Side-chain substitutions in a minibinder against a MarR family repressor

The target was the MarR family 2-MHQ and catechol resistance regulon transcriptional repressor from Microbacteriaceae.

Target sequence: MLRFIHAVAQEGAAELREFGLTPAQYQLLVQVGRRPGVAQWQLVEAFGVTKGNVSQLVKRLEQAGLVERARVKASDELSLTDSGRALLERVMPAHDEFMDRQFAALDRGELDTLMRLIMRLARP

Starting binder sequence: DLERLMKRFISLLIYFREAAKTNPDPEVVRQVRQELQEIFALFPRVEGNPSEEDLKRIEELLDTLQGRYVRVVL

The two are predicted to dock like this:
Amino acid sequence: MLRFIHAVAQEGAAELREFGLTPAQYQLLVQVGRRPGVAQWQLVEAFGVTKGNVSQLVKRLEQAGLVERARVKASDELSLTDSGRALLERVMPAHDEFMDRQFAALDRGELDTLMRLIMRLARP
Amino acid sequence: DLERLMKRFISLLIYFREAAKTNPDPEVVRQVRQELQEIFALFPRVEGNPSEEDLKRIEELLDTLQGRYVRVVL
Repeated sequence: MLRFIHAVAQEGAAELREFGLTPAQYQLLVQVGRRPGVAQWQLVEAFGVTKGNVSQLVKRLEQAGLVERARVKASDELSLTDSGRALLERVMPAHDEFMDRQFAALDRGELDTLMRLIMRLARP
Repeated sequence: DLERLMKRFISLLIYFREAAKTNPDPEVVRQVRQELQEIFALFPRVEGNPSEEDLKRIEELLDTLQGRYVRVVL
């Protein structure tokens, strides 16, 4: 069980890396895509991380041409570029397919059992 | 649908479990576990068709939880 959990997490991150993304960058793209025009300070609140960490993630995605910012009063509002939207439209389905393959042999009852087991194992 | 959301929740559980091994803030871990338990409680147990409202609620909570993943790894 623990080796399986670790392997899935490791392979999932490796898949995202093939698209040029870390897991944190991927999650930031997803959040910006869901909330076009989201202010950077709102991401700081939502993620509960330091302003510097969000700023560096945004800077990297902007430098990669995936996110753009617009100055609105005292804050920057974020949105996906055309390239960022196109990348996310490829990555999200691919990542969903990857996860689906990991559990493809399990029916609904078995998925429920797996959820219960992982929830219990997440304590230690 | 439901199976897709279950698989999505399982994948988030996997990522949070791996990230929690290195997260030094027990309050963050405790808050995330509470959110996981709330979402887990919304899934049907053995059988049943959740309402479209329930599926939408589960998806919204999963979206929020996915954002919290960045918090746990940083």

All structures and binding outcomes described here were computed by a predictive model, not measured.

The first variant introduced R8->K, F9->N, Y15->G and R33->Q into the starting binder, the initial template. R8 lay near target R34, F9 rested on target M115 and M119, Y15 hydrogen-bonded to target H95, and R33 to the backbone of target A122. Predicted affinity fell sharply, and no reliable complex emerged. Removing the aromatic rings probably cost nonpolar packing.

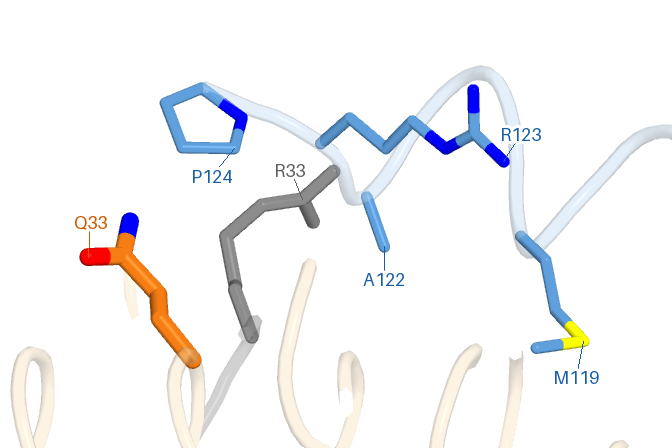
R33->Q near target M119, A122 and R123, with the old side chain gray, the new one orange and target residues blue. Here and below, any dashes link polar atoms that lie close in one sampled model; the text goes by what most predictions agree on, which may be fewer bonds.

K7->R, Q37->E, F40->H and Q66->E were tested together. K7 formed a salt bridge with target D100, Q37 and F40 touched target M119, and Q66 hydrogen-bonded to target Q27. Predicted affinity rose, making this the template. R7, E37 and H40 kept their predecessors' neighbors, while E66 paired with target R34, a charge match that may have contributed.

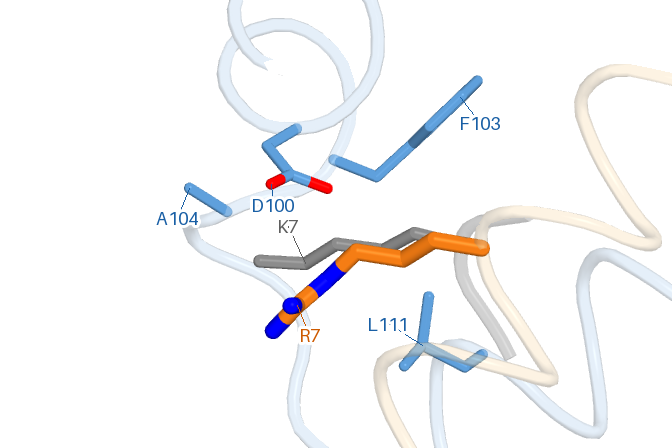
K7->R beside target D100, F103 and L111.

Next came E3->W, R8->E, Y15->Q and R45->H. E3 was salt-bridged to target R108, R8 lay near target R34, Y15 packed against target A9, H95 and M99, and R45 had no stable partner. A steep fall in predicted affinity left no dependable pose. Losing the E3 charge and Y15 ring plausibly outweighed any relief of repulsion at position 8.

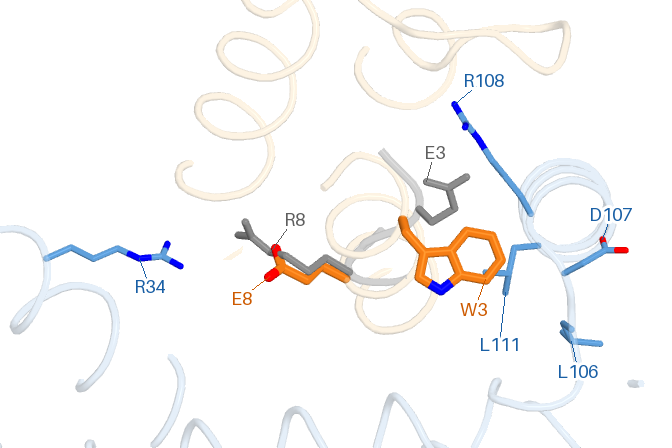
E3->W and R8->E with target R108, L111 and R34.

Another variant combined F9->L, L13->F, E18->A and F43->K. F9 and F43 covered target M115, L13 touched target I118 and M119, and E18 hydrogen-bonded to target H6. Predicted affinity fell far, with no convincing complex. Placing lysine against methionine while reshaping nearby packing may have disrupted this hydrophobic patch.

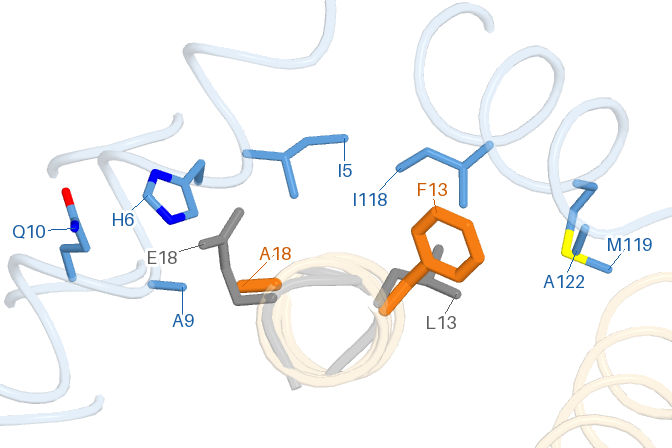
L13->F and E18->A near target I118, M119, H6 and A9.

E18->D shortened the partner of target H6, and G67->A altered a residue that only grazed target Q27, Q31 and F47. With this pair, predicted affinity rose, and the template was updated. D18 retained the hydrogen bond, and A67 met target A46 and F47. Its methyl group may have filled a gap and steadied the binder's third helix, although neither substitution was tested alone.

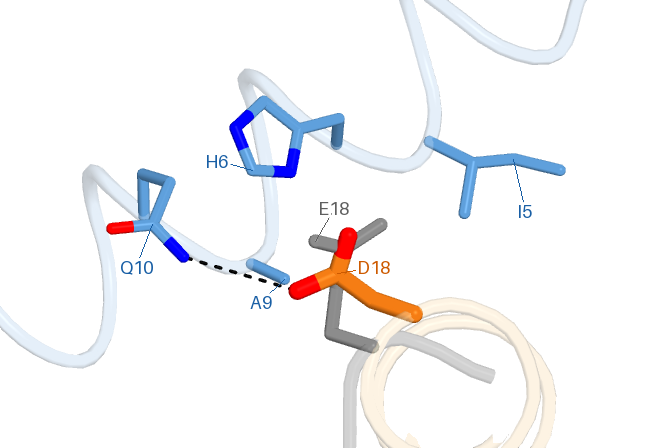
E18->D beside target H6, A9 and Q10.

R7->W and E66->K replaced the salt-bridge partners of target D100 and R34, respectively. Predicted affinity fell heavily, and the binder could not be placed with confidence. Tryptophan cannot pair with an acid as lysine or arginine can, and K66 would probably repel target R34.

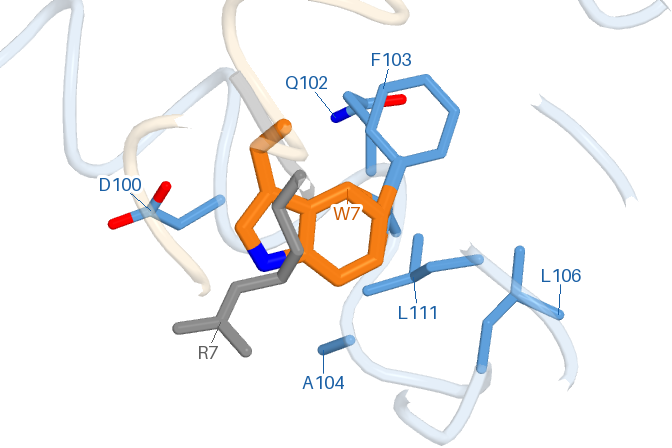
R7->W near target D100, F103 and L111.

E3->A and Y69->H changed residues touching target R108 and L111, and target P23, respectively. The fall in predicted affinity was large. A3 scarcely reached its neighbors, H69 had no persistent contact, and binder D18 lost its hydrogen bond to target H6. The missing salt bridge to target R108 was a likely contributor.

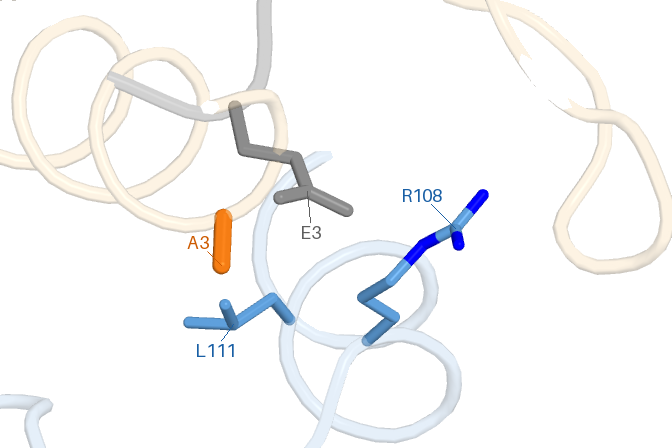
E3->A beside target R108 and L111.

F9->E, D18->K, V29->L and L74->E followed. F9 lay on target M115, D18 bonded to target H6, V29 had no steady contact, and L74, at the binder's tail, touched target V49 and N53. Predicted affinity fell steeply, without a credible pose. Charges at positions 9 and 74 probably suited their largely nonpolar surroundings poorly.

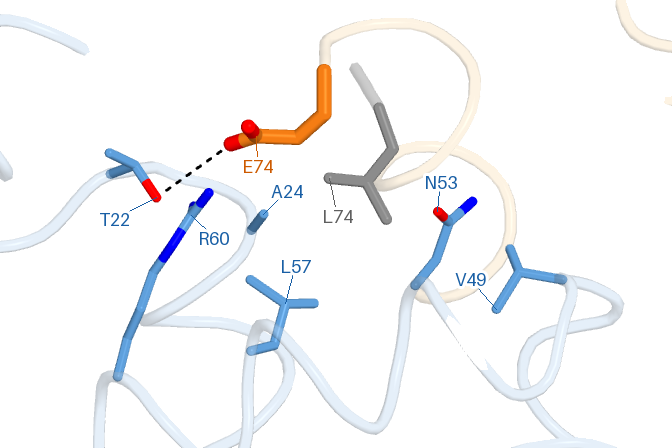
L74->E near target A24, V49, N53 and L57.

S11->F, I14->Q, R33->Y and R68->E were then combined. S11 touched target M99, I14 sat among target I5, V8, A9, F103 and I118, and R33 and R68 hydrogen-bonded to the target backbone. Predicted affinity fell. F11 and Y33 spread over more surface, but Q14 reached only target I5 and V8, and E68 lost the backbone bonds. A polar residue in the hydrophobic site at position 14 may have offset the added packing.

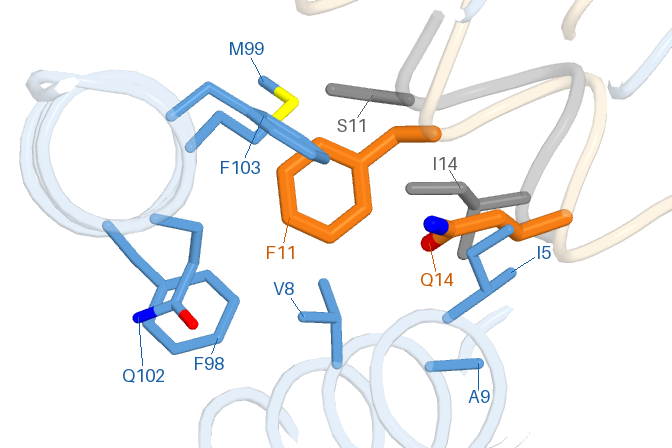
I14->Q and S11->F among target I5, V8, M99 and F103.

A further variant carried R8->F, Y15->H, V29->P and L74->Q. R8 neighbored target R34, Y15 bonded to target H95, V29 lacked a partner, and L74 touched target V49 and N53. No trustworthy complex formed, and predicted affinity fell markedly. Proline may have distorted the binder's second helix, quite apart from the lost side chains.

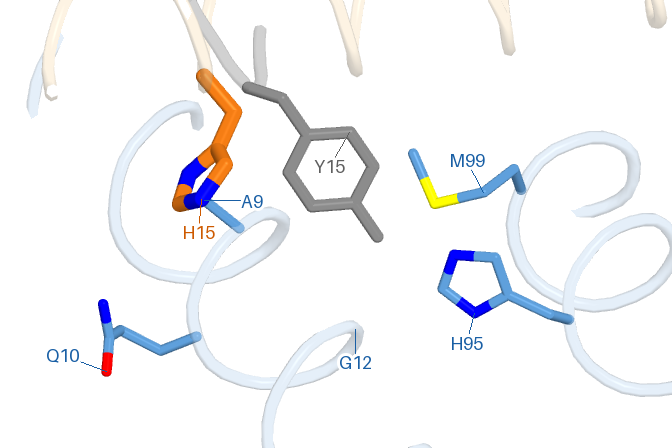
Y15->H, overlaid on the earlier design's pose, near target A9, H95 and M99.

L2->F and R17->I were paired. L2 lay against target R108, while R17 touched target I5, L121 and A122 and bonded to the L121 backbone. Predicted affinity rose, and both substitutions entered the template. F2 stayed on target R108, and I17 packed against target I5, I118 and A122. Isoleucine plausibly matched this nonpolar site better than arginine, despite losing the hydrogen bond.

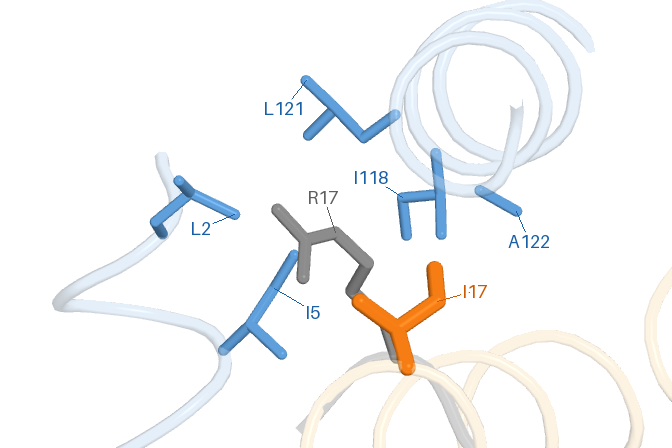
R17->I among target I5, I118, L121 and A122.

E3->Y, S11->L, V70->T and R71->L came next. E3 paired with target R108, S11 bonded to the backbone of target M99, V70 touched target A24, Q27 and F47, and R71 lay along target G48 and V49. Predicted affinity fell substantially. The salt bridge and backbone bond disappeared, and T70 left target F47, losses that new packing by L11 and L71 apparently could not repay.

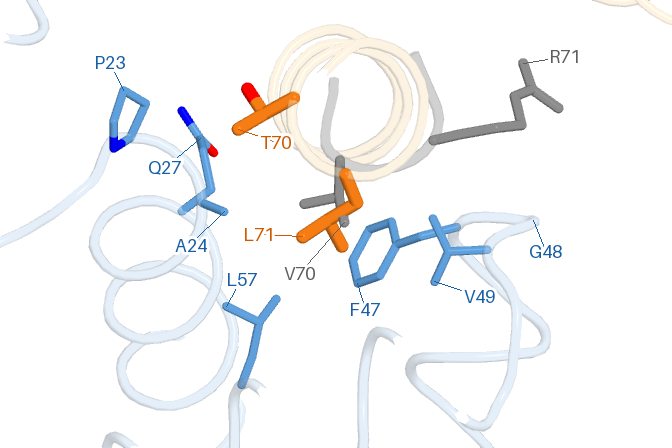
V70->T and R71->L near target A24, Q27, F47 and V49.

E3->D shortened the partner of target R108, and R8->Y removed a positive charge near target R34. The result was a fall in predicted affinity. D3 kept the salt bridge but no longer packed on target R108 or L111, while Y8 reached target M99. Glutamate's length may therefore matter alongside its charge, though R8->Y confounded the comparison.

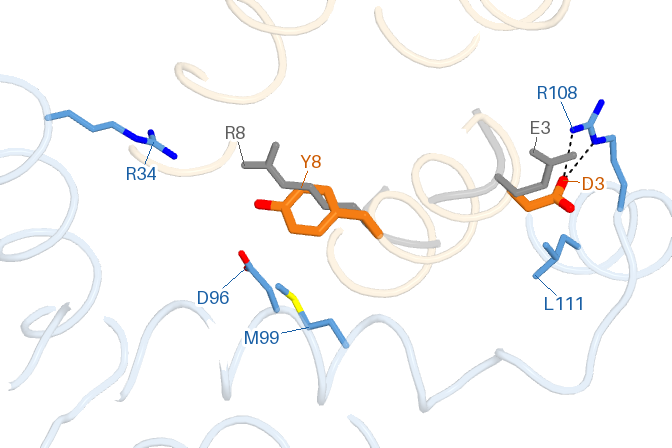
E3->D and R8->Y with target R108, L111 and M99.

In L13->V, P24->K, V29->K and Y69->L, the original L13 touched target I118 and M119, Y69 touched target P23, and the others had no steady partners. Predicted affinity rose, giving a new template. V13 kept the same neighbors, and none of K24, K29 or L69 engaged the target consistently. Binder F9 regained target M119, but the contacts offered no clear explanation.

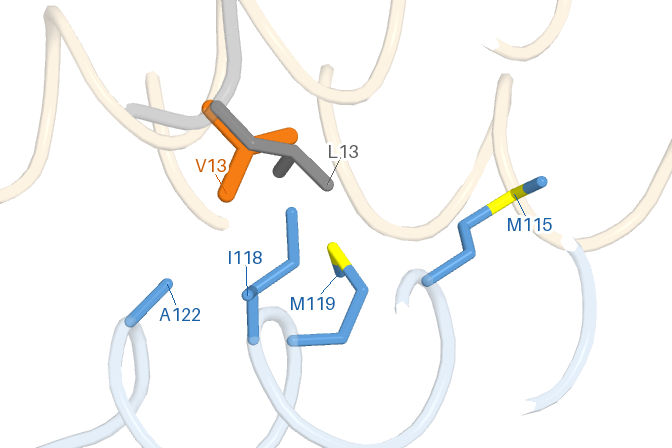
L13->V beside target M115, I118 and M119.

F16->L, L36->V, E37->R and R71->Y were applied together. F16 touched target A122, L36 and E37 touched target M119, E37 also paired with target R123, and R71 lay along target F47, G48 and V49. Predicted affinity fell a long way. L16 lost its contact, Y71 no longer reached target V49, and R37 faced target R123, probably turning attraction into repulsion.

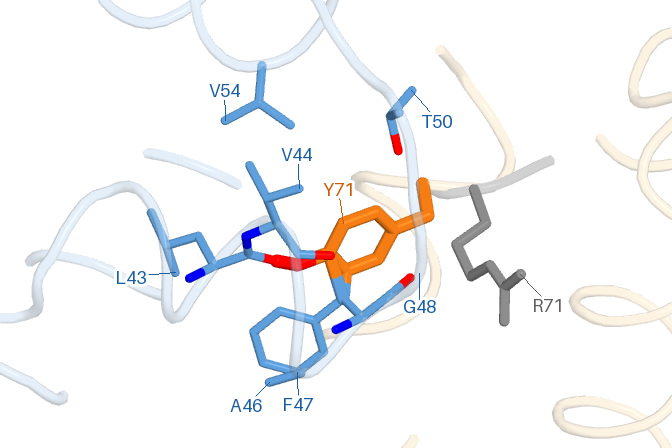
R71->Y near target A46, F47 and G48.

P44->Q changed a residue with no stable contact, and D63->E lengthened the salt-bridge partner of target R34. Predicted affinity was essentially unchanged, and the template was retained. Q44 only brushed target R116, and E63 preserved the bridge, suggesting that either acid could serve.

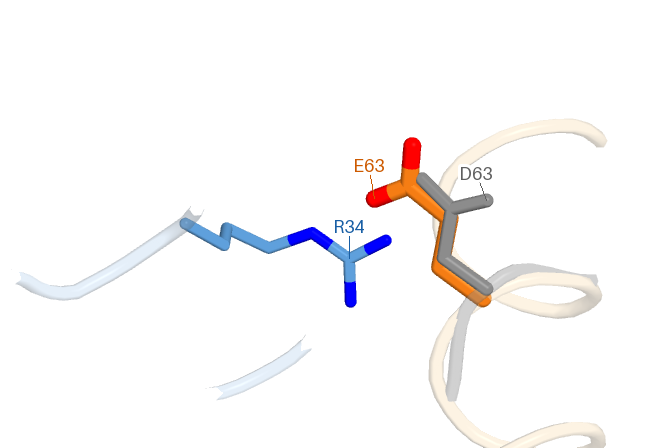
D63->E beside target R34.

R4->E, H40->N, D63->N and A67->Q formed another variant. R4 and D63 were salt-bridged to target D100 and R34, respectively, H40 covered target M115, R116 and M119, and A67 touched target F47. Here predicted affinity fell. Q67 gained hydrogen bonds to target Q31 and A46, but E4 faced a like charge, N63 hardly reached target R34, and N40 kept only target M119. The lost charge pairs probably outweighed the new bonds.

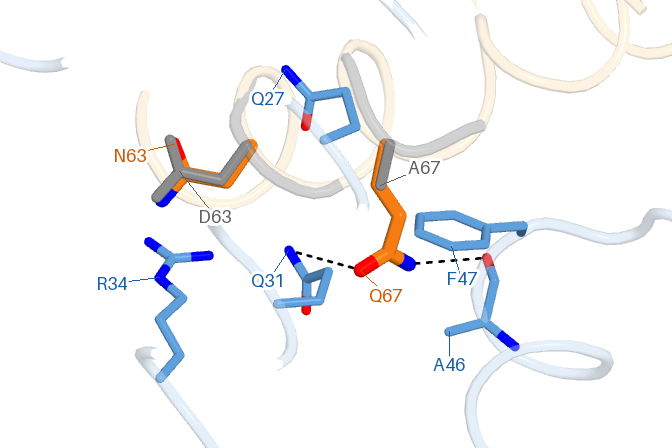
A67->Q and D63->N near target Q31, R34, A46 and F47.

E3->Q neutralized the partner of target R108, and I10->M replaced a residue nestled among target F103, L111, L114 and M115. Predicted affinity fell sharply. Q3 lost the salt bridge, and M10 exchanged target L111 for I118. Either could have been responsible, although every variant lacking an acid at position 3 had fared similarly.

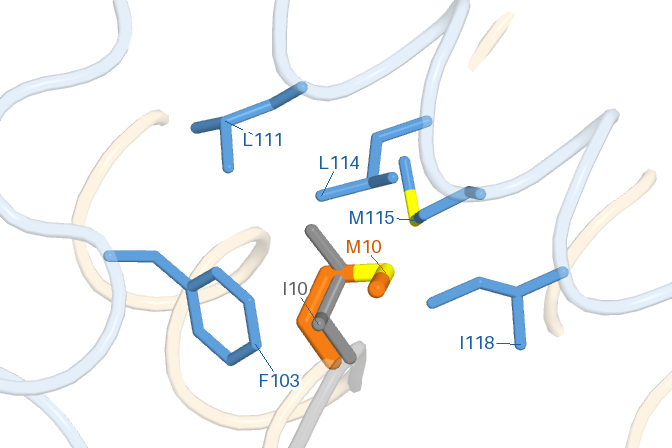
I10->M among target F103, L111, L114, M115 and I118.

The best design carried L2->F, K7->R, L13->V, R17->I, E18->D, P24->K, V29->K, Q37->E, F40->H, Q66->E, G67->A and Y69->L. Its interface was confidently modelled, with predicted affinity far above that of the starting binder.

Final binder sequence: DFERLMRRFISLVIYFIDAAKTNKDPEVKRQVRQELEEIHALFPRVEGNPSEEDLKRIEELLDTLEARLVRVVL

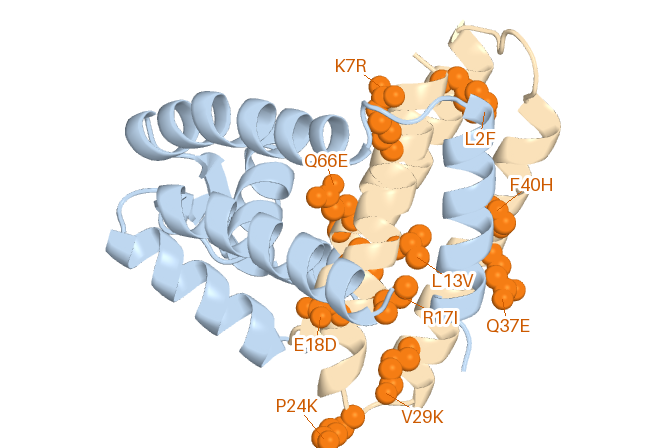
The final complex, with the target pale blue, the binder pale orange and side chains differing from the start shown as orange spheres.

The predictions favored a hydrophobic face on the binder's first helix, with F9, I10, V13, I14 and I17 covering target I5, V8, F103, L111, M115, I118 and M119. Around it, they favored complementary charges: binder E3 against target R108, binder R4 and R7 against target D100, binder E37 against target R123, and an acid at binder position 63 against target R34. Binder D18 and E66 supplied hydrogen bonds to target H6 and Q27, while binder A67, V70, R71 and L74 packed around target F47 and V49. Because substitutions came in groups, these preferences remain inferences. The predictions argued against polar residues in the hydrophobic face, neutralized or reversed salt bridges, and replacement of binder R8 or Y15, even where a variant gained contacts elsewhere.